The target was the chemotaxis protein CheW from Clostridiaceae, an adaptor that couples chemoreceptors to the kinase CheA. The site comprised a surface loop and neighboring strands, and the binder was an antibody Fv with heavy (HC) and light (LC) chains. Every statement about binding below rests on computed structures and rankings, with no experimental measurement behind it.

Target sequence: MQIVVFQLGEEKYAIETSKVQGIEKMANITKVPRAHQSIKGLINLRGSIISVIDPYEILGISAKERLSENIIIIDIESEILGIIVDKVAEVVEIENHHIKNVSISKGSEDLYIKGTINMGDHLVTLINIEALLNIEV

Starting design: VH: QVQLQESGPGLVKPSQTLSLTCSFSGFTLSSPQNAVGWIRQPSGKGLEWLAYIFNSDQAYYNPSLKSRLTISKDTSKNQVSLKITSVTAADTAVYFCARVKNNGTDYWGQGTLVTVSS VL: DIQMTQSTSSLSASVGDRVTITCRASQRVDIFLAWYQQKPGKAVKLLIYYANILQSGVPSRFSGSGSGTDYTLTISSLQQEDFATYFCQQNAGDTKTFGQGTKLEIK

Structure prediction before any mutation:
């Protein structure tokens, strides 16, 4: 499978490219009044208005500083959303047997994690993006 | 397919609490883009938004009615409920539940009439 | 509190006509405006959100325009199924206030 690797704080995460419509530079965000707290706001992407989510809020990540350089555009079953990330690092091919699966525990932050990938010099956490966005197919 | 259906008492006496239940299917509140809320319409009059709630229990109320409104959810049953305390004849209306998505209200129930009368 | 005014309560028009329905906000609502269609015996239907984005499944003869405080719903060629009451709604303030509605009567 092919993955997009990105940073949140000092850690690296990934999403399957089959779920990714595109990767954009940070854009001006318009606040949405009285939206869900994880909704950072809206961006205008070539005439389309897309909601943008803060993964720090959903994953419960604390960071001393936020380097919000990229927005990853996710398309799942006609649900289009942007995810603010610190930086997109790379796009790589991996084999499924290289993914160390994580036991799923209900009511845990680990519900958003498919597994981990050992890249040799660092670990990458593979995100279950459907679970993160709570989209059922 | 997305469906919402209101359930309510039909008739309520003044000063009592009105309780309404919305049962929905074809979606869940799990997505941060989805909320469920309540709108009412008195006979021959306009629409009035009452409250809406997210899966996180984050909820928003019409400020003019907030002291009398309580919205709650039961995610295991795909239900959202509204309580209105101390009802008067002014609370007589058709009550709709609806899904809030993309800052719009894209699916509405058919509505349920509630009459406040002694 | 943002008040929404639809100055026309009723319009009469013929099939094929271009119809415009206006909505004014008491304060700026910018993109946070939606349009709805209400017919007797049917569920209320979202037509337009974010001022000018057409909801999926809505015919292309419907369009929204405007910014700031003044907004218009346009039906480019009126059809018989377009007989209904039309409401605007703002989502910019602390409440989600609606206009009082415009009833479109087909002659």
């Amino acid at each position: 499978m092919q993955i997009v690797v990105f940073q949140l704080g000092e850690e690296k995460y990934a999403i399957e490219t089959s779920k990714v419509q595109g990767i954009e530079k940070m854009a001006n965000i318009t606040k949405v009044p009285r939206a869900h707290q994880s909704i950072k706001g809206l961006i205008n992407l070539r005439g389309s208005i897309i909601s943008v989510i803060d993964p720090y809020e959903i994953l419960g990540i604390s960071a001393k500083e936020r380097l919000s350089e990229n927005i990853i555009i996710i398309d799942i079953e006609s649900e289009i959303l942007g995810i603010i990330v610190d930086k997109v690092a790379e796009v790589v091919e991996i084999e499924n047997h290289h993914i160390k699966n994580v036991s799923i525990s209900k009511g845990s932050e680990d519900l958003y994690i498919k597994g981990t990938i050992n890249m040799g010099d660092h670990l990458v956490t593979l995100i279950n993006i459907e679970a993160l966005l709570n989209i059922e197919v | 397919q997305v469906q919402l259906q209101e359930s309510g008492p039909g008739l309520v006496k003044p000063s009592q609490t009105l309780s309404l239940t919305c049962s929905f299917s074809g979606f869940t509140l799990s997505s941060p883009q989805n909320a469920v809320g309540w709108i009412r319409q008195p006979s021959g009059k306009g629409l009035e938004w009452l409250a809406y709630i997210f899966n996180s229990d984050q909820a928003y109320y019409n400020p003019s009615l907030k002291s009398r409104l309580t919205i709650s959810k039961d995610t295991s049953k795909n239900q959202v409920s509204l309580k209105i305390t101390s009802v008067t004849a002014a609370d007589t209306a058709v009550y709709f539940c609806a899904r809030v998505k993309n800052n719009g209200t894209d699916y509405w129930g058919q509505g349920t009439l509630v009459t406040v009368s002694s | 509190d943002i008040q929404m005014t639809q100055s026309t309560s009723s319009l009469s028009a013929s099939v094929g006509d271009r119809v415009t329905i206006t909505c004014r906000a008491s304060q700026r609502v910018d993109i946070f405006l939606a349009w709805y269609q209400q017919k007797p015996g049917k569920a209320v239907k979202l037509l337009i959100y974010y001022a000018n984005i057409l909801q999926s499944g809505v015919p292309s003869r419907f369009s929204g325009s405007g910014s700031g405080t003044d907004y218009t719903l346009t039906i480019s060629s009126l059809q018989q199924e377009d007989f209904a009451t039309y409401f605007c709604q703002q989502n910019a303030g602390d409440t989600k206030t609606f206009g009082q509605g415009t009833k479109l009567e087909i002659k």

Residues were numbered sequentially along each chain, not by an antibody scheme. In the starting model, HC Tyr52, Phe54, Gln58 and Tyr60 lined the target loop from Arg34 to Gln37. LC Phe32 covered target Val32 and Pro33, and LC Tyr50 lay against target Leu42 and Ile49. Salt bridges joined HC Lys101 to target Glu79 and LC Asp94 to target Arg34.

## Candidate 1

For predicted binding to the target, HC T28N + HC N103F was inconsequential. In CDR-H1, Thr28 had grazed target Asn134 and Glu136, and asparagine grazed only the latter. In CDR-H3, Asn103 had been in marginal contact with target Val32, while phenylalanine found no lasting partner. Contacts appeared elsewhere, including a hydrogen bond from HC Asn102 to target Ser51, but brought no clear advantage. The starting design remained the running best.

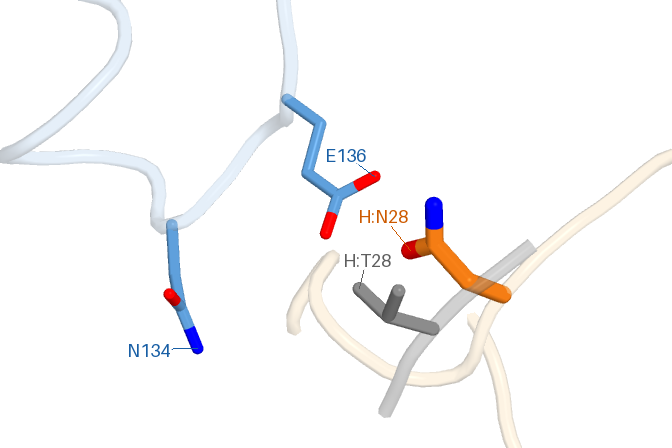
HC T28N is shown near target Asn134 and Glu136, with the old side chain gray, the new one orange and target residues blue. Only one of the repeated predictions is pictured each time, with dashes for its possible hydrogen bonds; the text goes by what most predictions agree on, which may be fewer bonds.

## Candidate 2

HC N103D yielded a binder predicted to grip the target less firmly than the running best. Asn103 had sat at the edge of target Val32, and the variant could not be placed reliably. Aspartate is similar in size, so the penalty may have come from bringing a charge next to a nonpolar surface. The substitution was dropped.

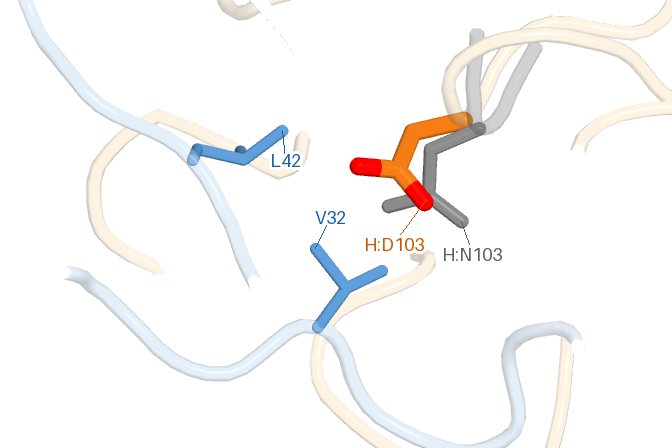
HC N103D is overlaid on the earlier pose, beside target Val32 and Leu42.

## Candidate 3

For HC S56D + LC A92W, the computed binding verdict was unfavorable. HC Ser56 in CDR-H2 had lightly touched target His36, as LC Ala92 in CDR-L3 had target Pro33. The variant gave no dependable pose and was set aside. Either added charge or added bulk beside the target loop could have been responsible.

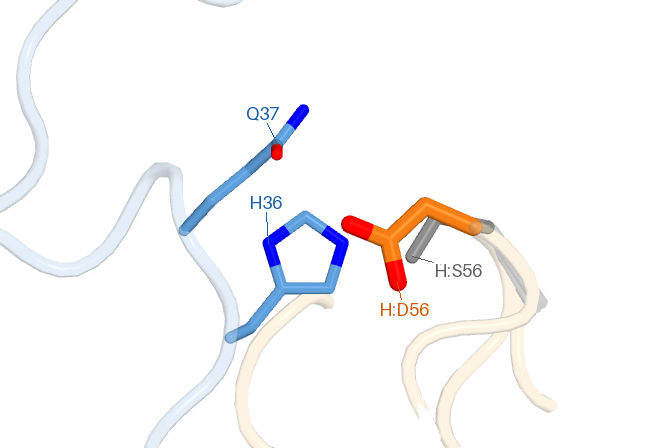
HC S56D is overlaid on the earlier pose, beside target His36 and Gln37.

## Candidate 4

With LC A92Q, predicted binding moved downward. The slight contact between Ala92 and target Pro33 gave way to an uncertain pose, and the starting design was kept. Because this substitution stood alone, it suggested that the position had little room for a longer side chain, a reading that also fitted the earlier tryptophan.

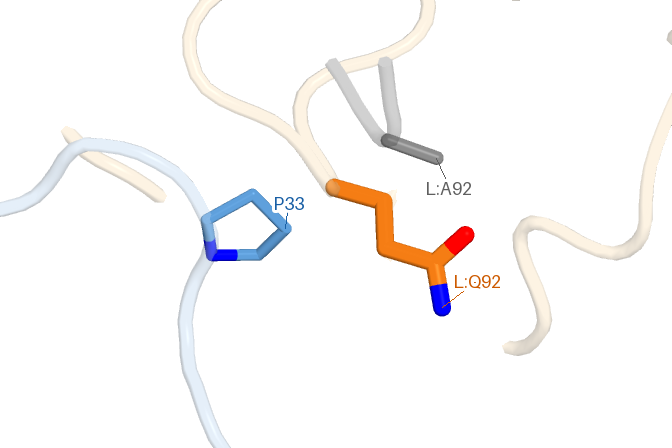
LC A92Q is overlaid on the earlier pose, beside target Pro33.

## Candidate 5

When HC N34L + HC N55F was introduced, the modelled complex was far tighter. Neither asparagine had held a stable target contact. Leu34 in CDR-H1 now rested against target Asn134, and Phe55 in CDR-H2 against target His36, whose ring offers a flat face to an aromatic partner. The backbones of HC Thr28 and Ser30 gained hydrogen bonds to target Asn134 and Tyr112, respectively.

These gains apparently outweighed losses that included the salt bridge from LC Asp94 to target Arg34, although the share of each substitution was unresolved. This candidate became the running best.

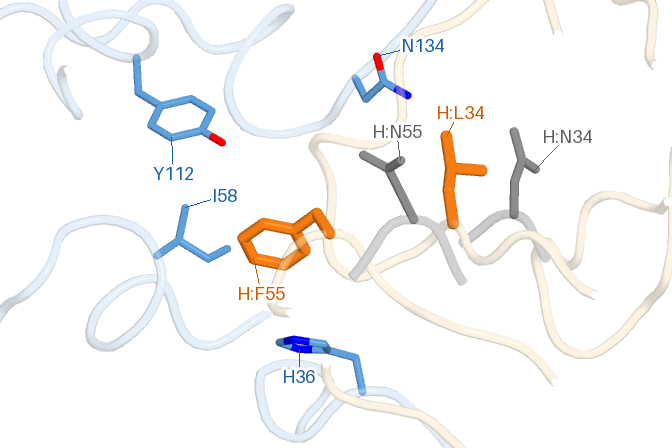
HC N34L + HC N55F is shown with target His36, Ile58, Tyr112 and Asn134.

## Candidate 6

HC S56R + LC D94Q was expected to leave the binder far less able to bind the target. HC Ser56 had by now packed against and hydrogen-bonded to target His36, whereas arginine reached to target Tyr112. LC position 94 kept its backbone hydrogen bond to target Arg34. The pose shifted, and CDR-H1 lost hydrogen bonds to target Asn134 and Tyr112. The long arginine may have displaced the binder, but it was not tested alone. Neither substitution was kept.

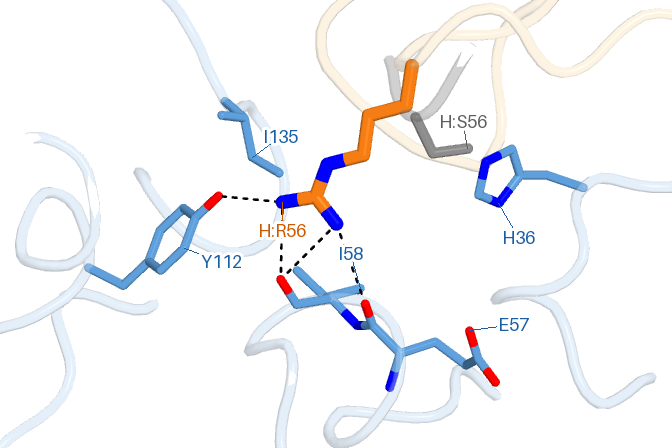
HC S56R is shown with target His36, Glu57, Ile58, Tyr112 and Ile135.

## Candidate 7

For predicted binding, LC K96A was beneficial. Lys96 in CDR-L3 had made no persistent target contact, and alanine only brushed target Arg34. However, HC Tyr52 and the backbone of LC Asn91 gained hydrogen bonds to that arginine, and HC Asn103 settled against target Val32. Removing a long, positive side chain plausibly let the like-charged arginine sit among these partners. The substitution was carried forward.

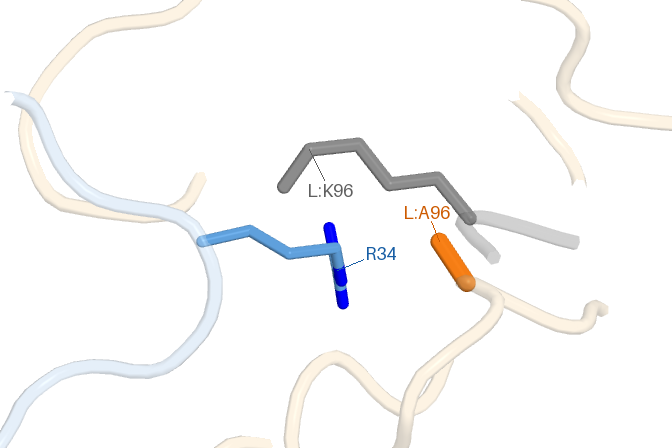
LC K96A is shown with target Arg34.

## Candidate 8

HC T28D yielded a binder predicted to grip the target about as firmly as the running best. Thr28 had hydrogen-bonded to target Asn134, while aspartate lay near the like-charged target Glu136. New hydrogen bonds, including those from HC Gln33 to target Ser51 and Glu79, may have offset this cost. As in the first candidate, position 28 appeared tolerant, and threonine was retained.

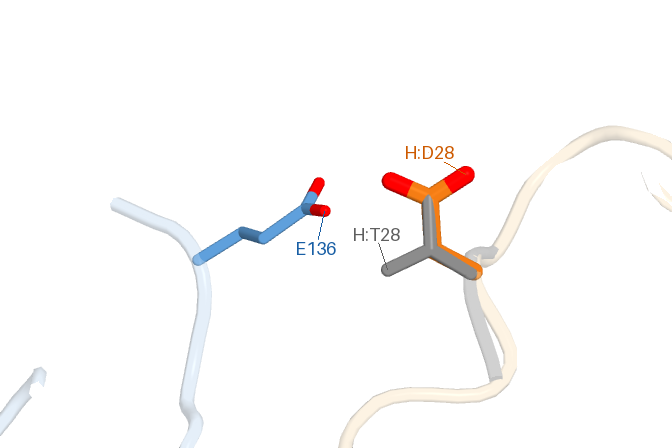
HC T28D is shown near target Glu136, with the old binder overlaid on the new pose.

## Candidate 9

For LC I31L + LC N91D, the computed verdict was strongly unfavorable. Ile31 in CDR-L1 had skimmed target Leu42, and in a shifted pose leucine skimmed target Val88 instead. LC position 91 lost its backbone hydrogen bond to target Arg34, and CDR-H1 lost its hydrogen bonds to target Asn134. Placing an acid near the arginine thus produced no salt bridge. The contacts did not reveal which substitution caused the shift, and both were discarded.

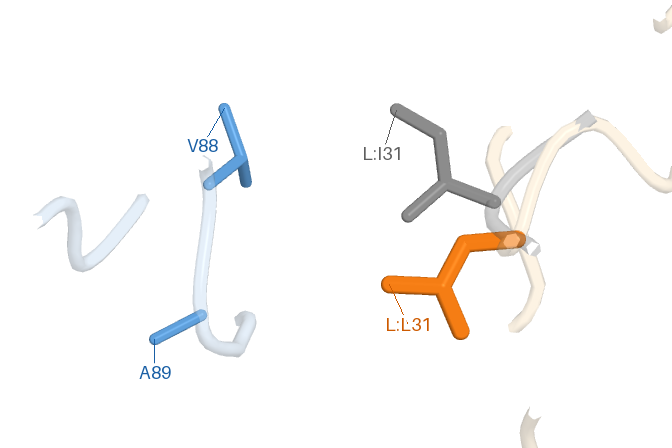
LC I31L is shown near target Val88 and Ala89, with the old binder overlaid on the new pose.

## Candidate 10

With HC Y52W + HC F54G, predicted binding moved sharply downward. In CDR-H2, Tyr52 had hydrogen-bonded to target Arg34, and Phe54 had covered target Ala35 and His36. No reliable pose emerged for the variant. Tryptophan lacks the tyrosine hydroxyl and glycine offers no side chain for packing, so together they probably undermined the hold on the target loop. The running best was unchanged.

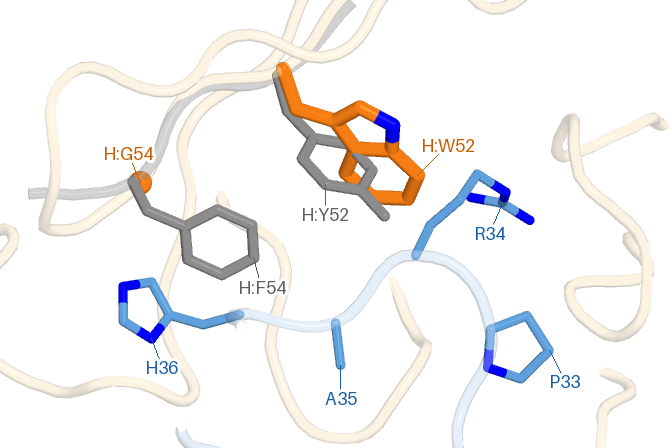
HC Y52W + HC F54G is overlaid on the earlier pose, beside target Pro33, Arg34, Ala35 and His36.

## Candidate 11

When HC Q33L + HC F54Y was introduced, the modelled complex was tighter. Gln33 in CDR-H1 had rested on target Leu81, and leucine also reached target Leu133, matching a nonpolar side chain to a nonpolar patch. HC Tyr54 preserved the ring packing against target Ala35 and His36 and added a hydrogen bond to the His36 backbone. HC Ser31 also gained a hydrogen bond to the backbone of target Leu132. Either substitution could have contributed, and both entered the running best.

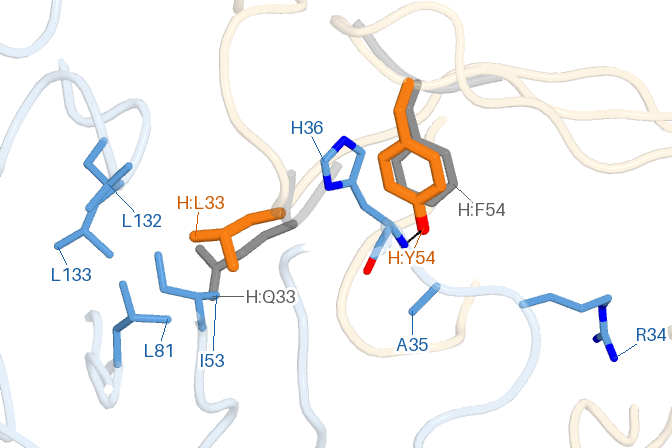
HC Q33L + HC F54Y is shown with target residues including Ala35, His36, Leu81 and Leu133.

## Candidate 12

HC Y60F + HC N102V + HC G104N was expected to leave the binder better able to bind the target. Phe60 in CDR-H2 still lay against target Arg34 and Ala35 but gave up the tyrosine's hydrogen bond to the Ala35 backbone. In CDR-H3, Asn102 had scarcely reached target Ser51, whereas valine packed against target Val32 and Ile39. HC position 104 had no stable contact before or after.

HC Pro32, Leu33 and framework Trp49 gained packing on target Leu132, Ile39 and Arg34, respectively. Broader nonpolar contact was a likely explanation, though no substitution was isolated. All three were carried forward.

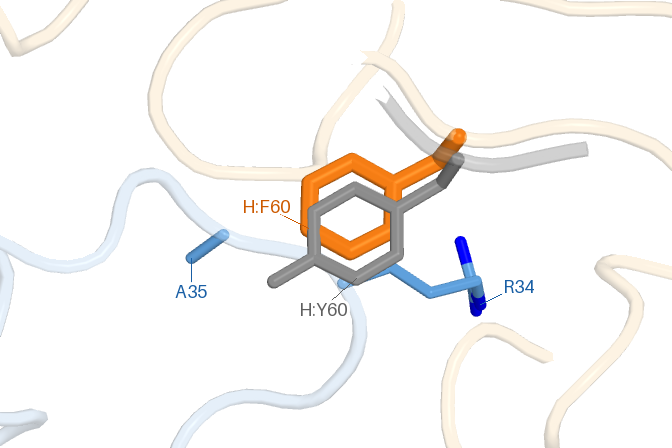
HC Y60F is shown with target Arg34 and Ala35.

## Candidate 13

For predicted binding, HC F27I + HC P32D + LC A92P was very harmful. Pro32 in CDR-H1 had nestled among target His36, Ile58, Tyr112 and Leu132. The variant adopted a different pose, in which the HC Asp32 backbone hydrogen-bonded to target Ser48. HC position 27 lost its faint contact with target Asn134, and LC position 92 moved from target Pro33 and Arg34 to the fringe of Glu24 and Lys25. A charge probably suited the proline's largely nonpolar pocket poorly, although earlier candidates replacing LC Ala92 had also ranked lower. None of the three was kept.

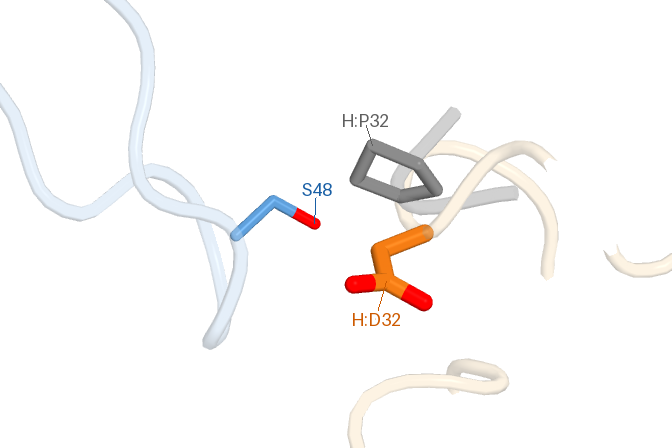
HC P32D is shown near target Ser48, with the old binder overlaid on the new pose.

## Candidate 14

LC F32P + LC Y50K + LC T95I yielded a binder predicted to grip the target far less firmly than the running best. Phe32 in CDR-L1 had covered target Thr30, Val32, Pro33 and Leu42, and Tyr50 in CDR-L2 had covered target Leu42 and Ile49. Thr95 in CDR-L3 had only grazed target Arg34. The variant could not be positioned with confidence and was dropped. Removing both aromatic rings from this mostly hydrophobic surface was the likeliest cause.

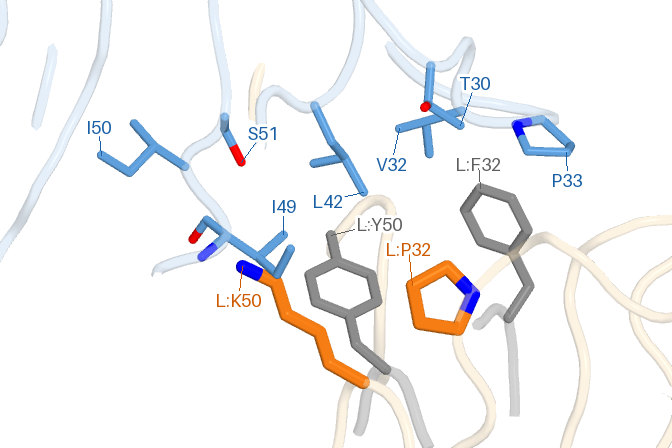
LC F32P + LC Y50K is overlaid on the earlier pose, beside target residues including Val32, Pro33, Leu42 and Ile49.

## Candidate 15

For HC F60K + LC G93W, the computed verdict was strongly unfavorable. HC Phe60 had packed against target Arg34 and Ala35, and the backbone of LC Gly93 had hydrogen-bonded to the same arginine. Neither replacement maintained a target contact, and CDR-H1 lost packing on target His36, Ile39 and Leu81. Lysine may have repelled the arginine, or tryptophan may have crowded it. The running best stood.

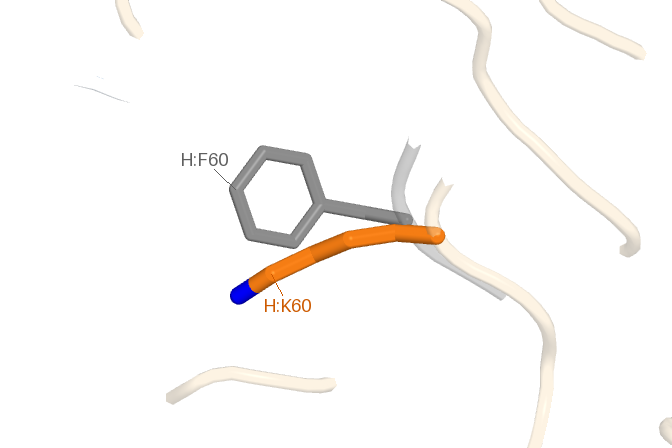
HC F60K is shown with the old binder overlaid on the new pose and no target residue close enough to draw.

## The overall best design

Candidate 12 was the overall best, with a confidently modelled interface and predicted binding far better than that of the starting design. It carried HC Q33L + N34L + F54Y + N55F + Y60F + N102V + G104N, together with LC K96A.

Final design: VH: QVQLQESGPGLVKPSQTLSLTCSFSGFTLSSPLLAVGWIRQPSGKGLEWLAYIYFSDQAFYNPSLKSRLTISKDTSKNQVSLKITSVTAADTAVYFCARVKVNNTDYWGQGTLVTVSS VL: DIQMTQSTSSLSASVGDRVTITCRASQRVDIFLAWYQQKPGKAVKLLIYYANILQSGVPSRFSGSGSGTDYTLTISSLQQEDFATYFCQQNAGDTATFGQGTKLEIK

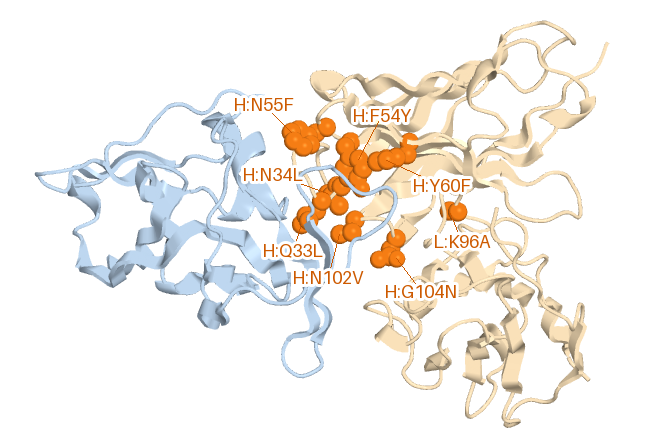
The final complex is shown with the target pale blue, the binder pale orange and side chains that differ from the start as orange spheres.

The predictions favored an aromatic surround for the target loop from Arg34 to Gln37. Tyrosines at HC 52 and 54 supplied both packing and hydrogen bonds, phenylalanines at HC 55 and 60 added packing, and HC Ser56 and Gln58 provided neutral polar partners. Target Arg34 was held without a salt bridge, by aromatic side chains and the backbones of LC Asn91 and Gly93, with a small, uncharged residue preferred at LC 96.

Around that loop, the models favored nonpolar side chains at HC 32, 33, 34 and 102, and aromatic rings at LC 32 and 50 over the surface around target Leu42. HC Lys101 retained its salt bridge to target Glu79 but was never varied, while HC 28 tolerated other small polar residues.

The clearest things to avoid, each predicted from a single substitution, were aspartate at HC 103, glutamine in place of the small LC Ala92, and lysine at LC 96. With less certainty, because the substitutions came in groups, the predictions also disfavored charges at HC 32, 56 and 60 or LC 91, bulk at LC 93, and removal of the aromatic rings that covered the site.